The binder covered a surface of the archaeal regulatory protein AsnC made up of a helix, neighbouring strands and nearby loops. It was a minibinder of 94 residues that faced the target with its second and third helices. All structures and effects on binding described here were computed, not measured.

Target sequence: MGAGLDEVDRKIIELMRLDARRSYQSIGKELGVSEGAIRKRVKRMIEAGVIKRFTIEVEKPQQVQAISMISVDPSVPTPTVAEKLARVRGVERVYEITGEYDALVVISMDSISELNRCIEEIRTIQGVRETNTAMVLRVVTPSPQSAG

Starting binder sequence: HRIIREQAEELAKAVRMVDDVMAQENPSAEEIAETLAYMYEGQRKFVKVQSRLRPLDKAGALNPEERELEEATFLFLRDIERLIQKFLEWLENQ

Binder helix 2 lay against the target's E100, Y101 and D102 and reached R129 and E130 on a target strand. Helix 3 ran from that same pair to the target helix spanning I112 to R123. Each mutant was compared with the parent sequence, meaning the best design up to that point, and every substitution was in the binder.

## Mutant 1: F74→R

The thing to know about F74→R is that it greatly strengthened the predicted interaction. On helix 3, phenylalanine had rested against the target's E130, whereas arginine lay along both E130 and R129. Its positive charge may have suited E130, but it formed no salt bridge and sat near the like charge of R129, so the contacts explained the gain only partly. R74 was carried forward.

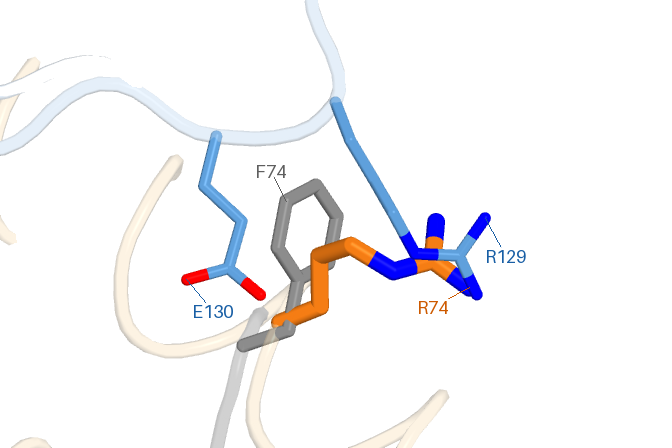
F74→R beside target R129 and E130, with the old side chain in gray, the new one in orange and target residues in blue. Throughout, dashed lines are the polar contacts of just the one model drawn; only those that persist from model to model count as bonds in the text.

## Mutant 2: R54→I

Taken alone, R54→I was predicted to make binding far weaker. From helix 2, arginine had formed salt bridges with the target's E100 and E130, hydrogen-bonded to the E100 backbone and leaned on Y101. The mutant could not be placed reliably on the target, plausibly because a short, uncharged side chain could not link the two acids. The parent sequence was kept.

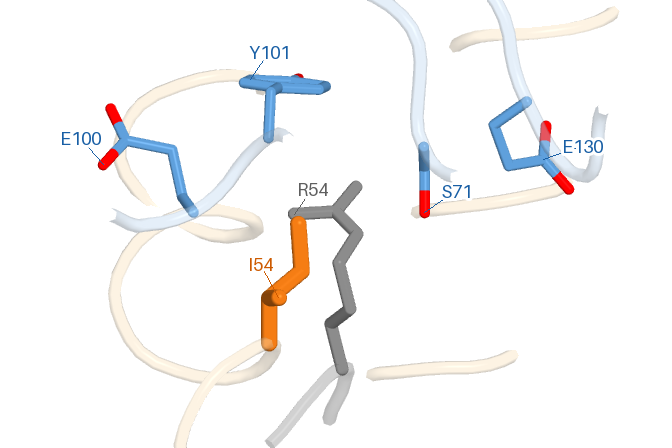
R54→I with target S71, E100, Y101 and E130.

## Mutant 3: Q85→F

With Q85→F, modelled binding improved. Glutamine on helix 3 had hydrogen-bonded to the target's N116 and R123 and touched I119. Phenylalanine instead settled against L115, I119, T133 and M135. Covering this largely nonpolar target patch with a ring probably outweighed the lost hydrogen bonds. F85 joined the parent sequence.

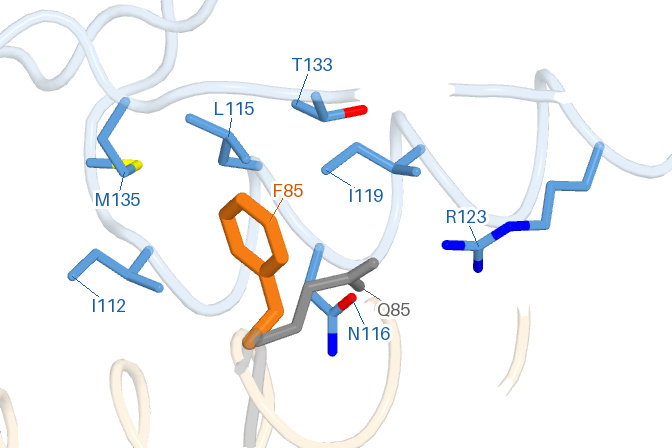
Q85→F among target L115, N116, I119, R123, T133 and M135.

## Mutant 4: A8→D, T35→V, E70→D

The combination of A8→D, T35→V and E70→D gave a loss in predicted affinity. Binder positions 8 and 35, on helices 1 and 2, made no lasting target contact before or after. On helix 3, E70 had formed a salt bridge with the target's R129, and the shorter aspartate lost it while staying near the negative E130. That was a plausible cause, although this mutant could not separate the three substitutions. None was retained.

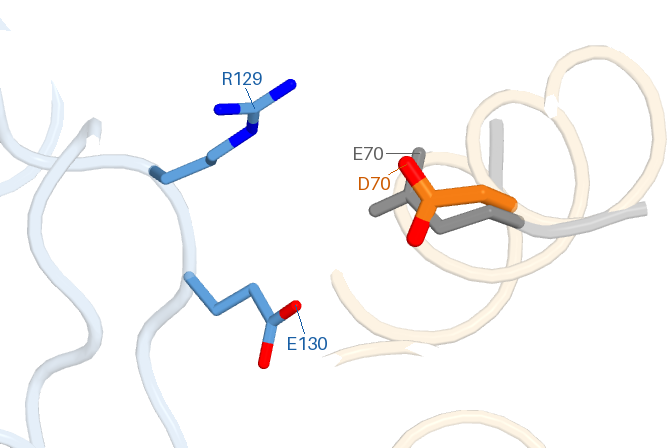
E70→D beside target R129 and E130.

## Mutant 5: R54→T, D57→E, L88→V

Scoring R54→T, D57→E and L88→V together suggested much poorer binding. In the parent sequence, R54 had paired with target E100 and E130, D57 had paired with target R129, and L88 had touched target I112. No dependable bound arrangement emerged for the mutant, and it was dropped. Losing R54 may have been enough, judging by mutant 2, but the effects of the other two changes remained unknown.

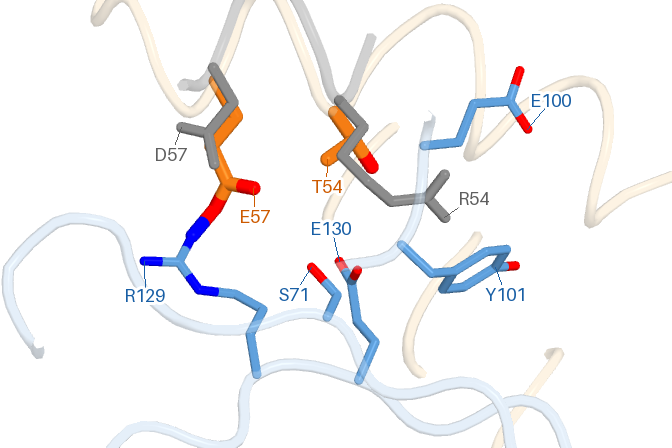
R54→T and D57→E with target S71, E100, Y101, R129 and E130.

## Mutant 6: R74→Y, E81→L, E89→N

The main point about R74→Y, E81→L and E89→N is that together they sharply weakened the predicted interaction. All three lay on helix 3, where R74 had contacted target R129 and E130, and E89 had hydrogen-bonded to target S113. E81 had made a salt bridge with target R123 and hydrogen bonds to T131 and T133, which leucine could not supply. The mutant's placement was uncertain, and no single substitution could be blamed. The parent sequence stood.

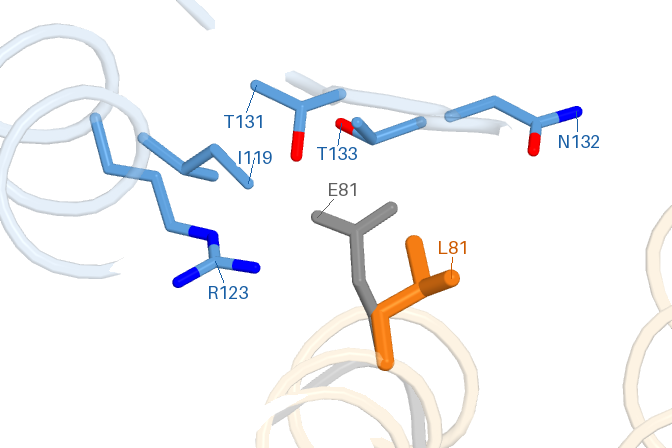
E81→L, with the mutant laid onto the earlier design's pose, near target R123, T131 and T133.

## Mutant 7: E70→D

On its own, E70→D was expected to leave the binder far less tightly bound. As in mutant 4, the salt bridge to target R129 disappeared while the like charge of E130 stayed close. Aspartate, one methylene shorter than glutamate, apparently had the charge but lacked the reach. The contacts did not explain why this loss exceeded that of mutant 4. E70 stayed.

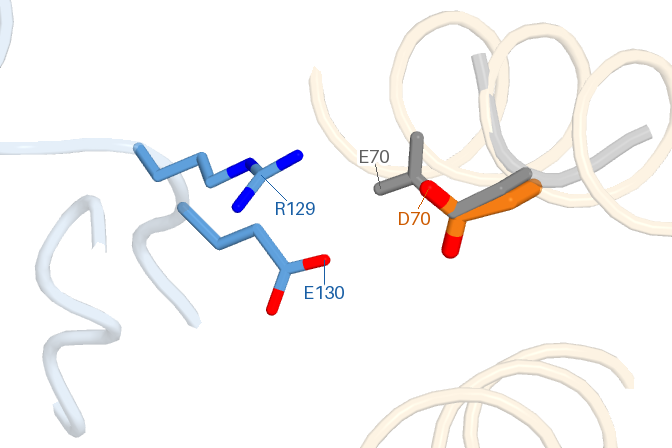
E70→D next to target R129 and E130.

## Mutant 8: K58→H, R74→K, E81→L

For K58→H, R74→K and E81→L, the computed consequence was much worse binding. K58 on helix 2 had touched target P74 and formed a salt bridge with D102, a pairing that mostly neutral histidine would be unlikely to keep. The binder also gave up R74 beside the target strand and the polar network of E81. No trustworthy complex was obtained, and the mutant was set aside. It shared E81→L with mutant 6, which cast suspicion on that substitution without isolating it.

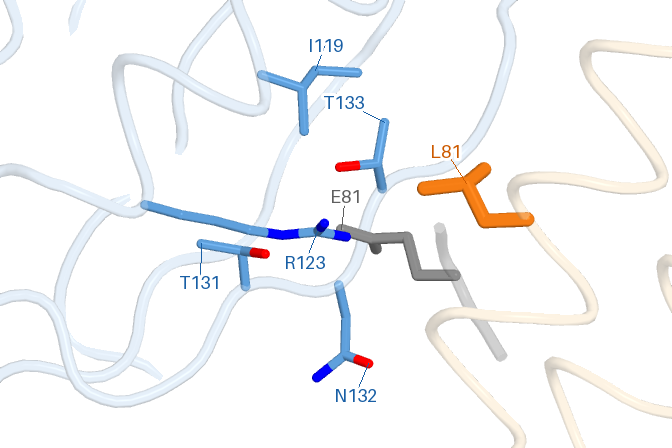
E81→L with target I119, R123, T131, N132 and T133.

## Mutant 9: R74→Y

R74→Y led to a drop in predicted affinity. Tyrosine lay against target R129 and E130 as arginine had, and it even removed the like-charge pairing with R129, so the contacts did not account for the result. One possibility was that a positive charge helped near the acidic E130. Arginine was retained.

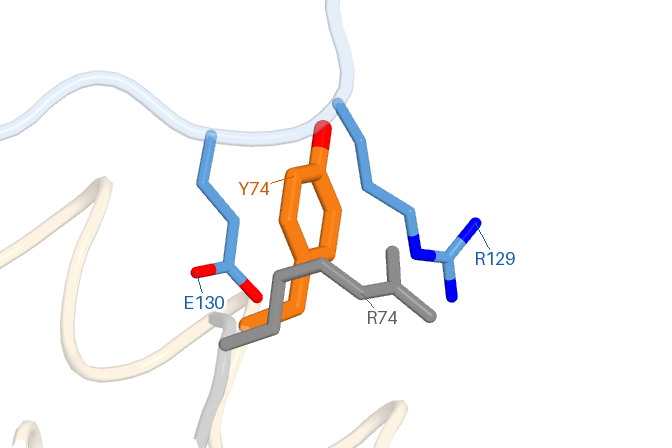
R74→Y beside target R129 and E130.

## Mutant 10: A23→S

Scoring A23→S suggested essentially unchanged binding. Neither alanine nor serine at this helix 1 position kept any contact with the target, so the added hydroxyl presumably had no partner there. The substitution was not carried forward.

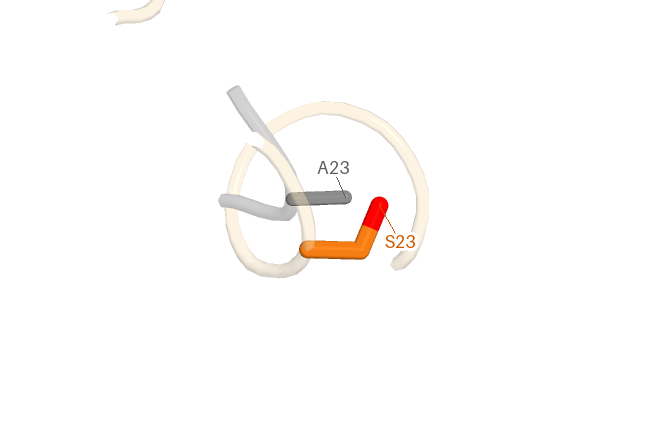
A23→S, with no target residue close enough to be drawn.

## Mutant 11: E41→R

What mattered about E41→R was that it left the predicted interaction about the same. Although it lay on helix 2, neither side chain engaged the target steadily, which probably explained why even a charge reversal was tolerated. The parent sequence was unchanged.

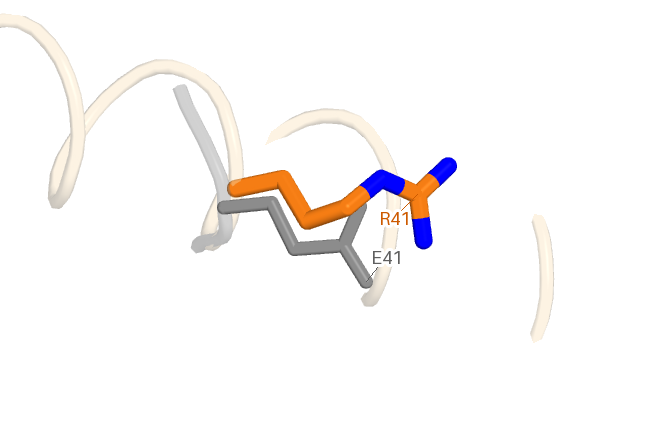
E41→R, with no target residue near enough to be shown.

## Mutant 12: E10→Y, Q50→M, D57→Y

Taken together, E10→Y, Q50→M and D57→Y were predicted to tighten binding. Position 10 on helix 1 remained out of steady contact. On helix 2, methionine at 50 still touched target E130 but lacked glutamine's hydrogen bond to it. Tyrosine at 57 traded a salt bridge with target R129 for hydrogen bonds to D73 and R129 and packing against P74 and R129. Next to it, binder K58 gained a hydrogen bond to the backbone of target V72.

The wider reach of Y57 offered a plausible explanation, but no mutant tested it alone. All three substitutions entered the parent sequence.

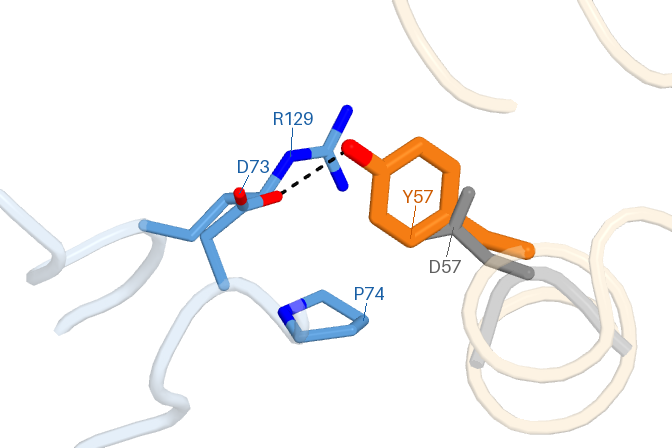
D57→Y with target D73, P74 and R129.

## Mutant 13: S51→Q

After S51→Q, modelled binding held roughly level. Glutamine on helix 2 preserved serine's hydrogen bond to target E100 and added packing against it. Meanwhile, binder E89 and E92 lost hydrogen bonds to target N116 and the S113 backbone, respectively. These changes may have cancelled out, and S51 was kept.

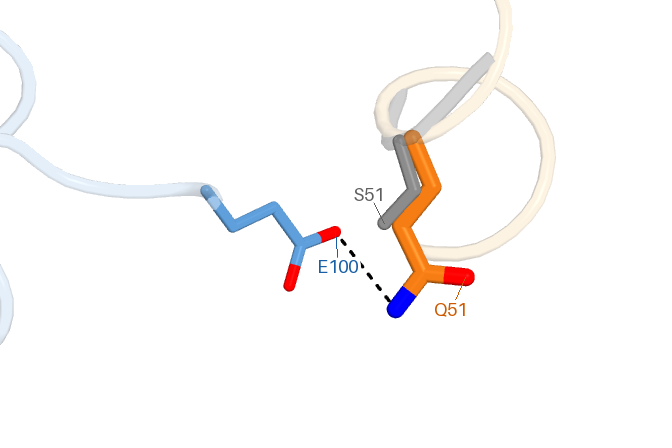
S51→Q beside target E100.

## Mutant 14: E70→W

E70→W brought a loss in predicted affinity. Tryptophan only grazed target R129, with which glutamate had formed a salt bridge, and binder Y57, K58 and R74 each lost some packing. Along with the aspartate result, this suggested that the position needed both negative charge and sufficient length. The parent sequence kept E70.

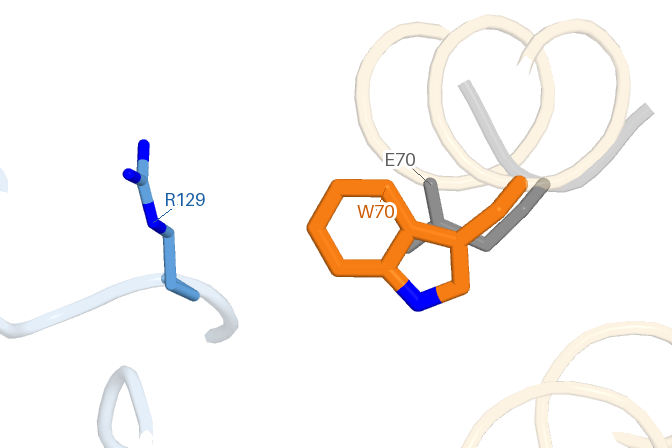
E70→W beside target R129.

## Mutant 15: F85→S

Scoring F85→S pointed to poorer binding. Serine hydrogen-bonded to target N116, much as the original glutamine had, but gave up the ring's contacts with L115, I119, T133 and M135. Both polar residues tried here thus ranked below phenylalanine, supporting the inference that nonpolar coverage mattered more than those hydrogen bonds. F85 remained.

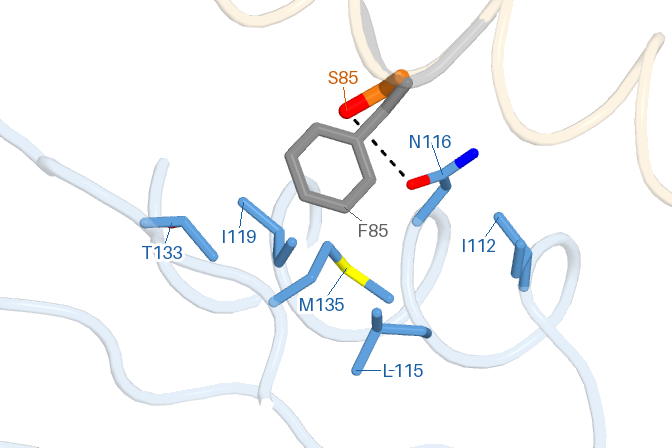
F85→S among target L115, N116, I119, T133 and M135.

## Mutant 16: R74→S

The thing to note about R74→S is that it weakened the predicted interaction. Serine scarcely reached target R129 and lost the contact with E130, while binder E70 again sat near that acid's like charge. Since two aromatic residues had also fared worse, arginine's advantage probably combined length with positive charge. R74 stayed in place.

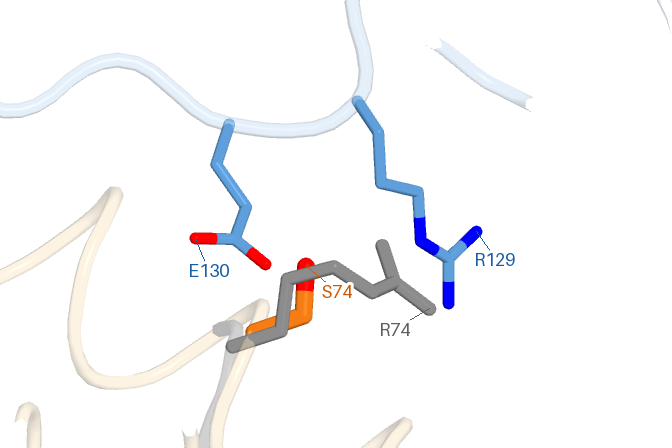
R74→S with target R129 and E130.

## Mutant 17: T35→V

By itself, the T35→V mutant was expected to bind about as tightly as the parent sequence. The two side chains were similar in shape, and neither made a persistent target contact from this part of helix 2. This made T35→V an unlikely cause of the loss in mutant 4. It was not adopted.

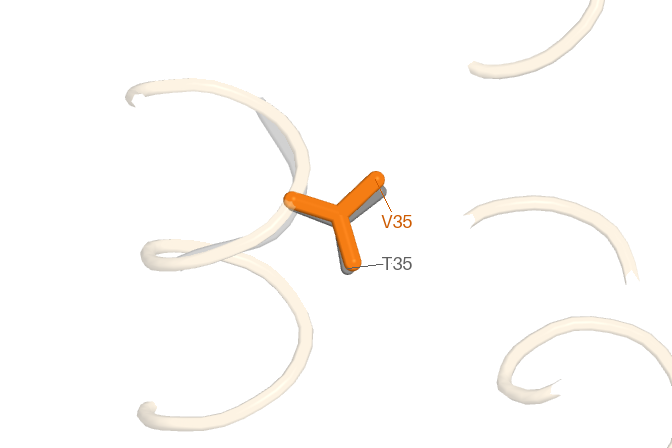
T35→V, with no target residue close enough to appear.

## What the predictions favored

The best design overall was mutant 12, which carried E10→Y, Q50→M, D57→Y, F74→R and Q85→F. Its predicted binding was far better than that of the starting binder, and its interface was modelled with confidence.

Final binder sequence: HRIIREQAEYLAKAVRMVDDVMAQENPSAEEIAETLAYMYEGQRKFVKVMSRLRPLYKAGALNPEERELEEATRLFLRDIERLIFKFLEWLENQ

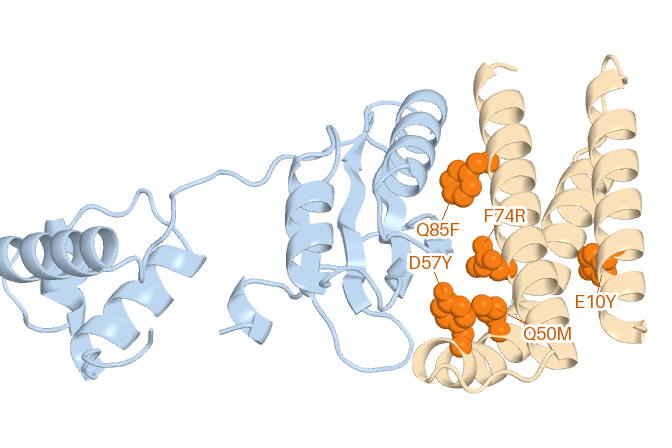
The whole final complex, with the target in pale blue, the binder in pale orange and the side chains that differ from the start as orange spheres.

Around the target's charged E100, R129 and E130, the predictions favored long, charged binder side chains: arginine at 54, glutamate at 70 and arginine at 74. Over the target patch of L115, I119, T133 and M135, they favored a large nonpolar residue, phenylalanine, at binder position 85. Single substitutions supported each of these choices.

Evidence for the binder's M50, Y57, K58 and E81 came only from combined changes. It was consistent with a hydrogen-bonding ring at 57 beside target D73 and P74, a positive charge at 58 facing target D102, and an acid at 81 meeting target R123, T131 and T133. Binder positions 23, 35, 41 and 51 tolerated the substitutions tried without benefit. The changes to avoid, by these predictions, were replacing R54 with a short uncharged residue, shortening or removing the acid at 70, putting an aromatic or small residue at 74, and making 85 polar.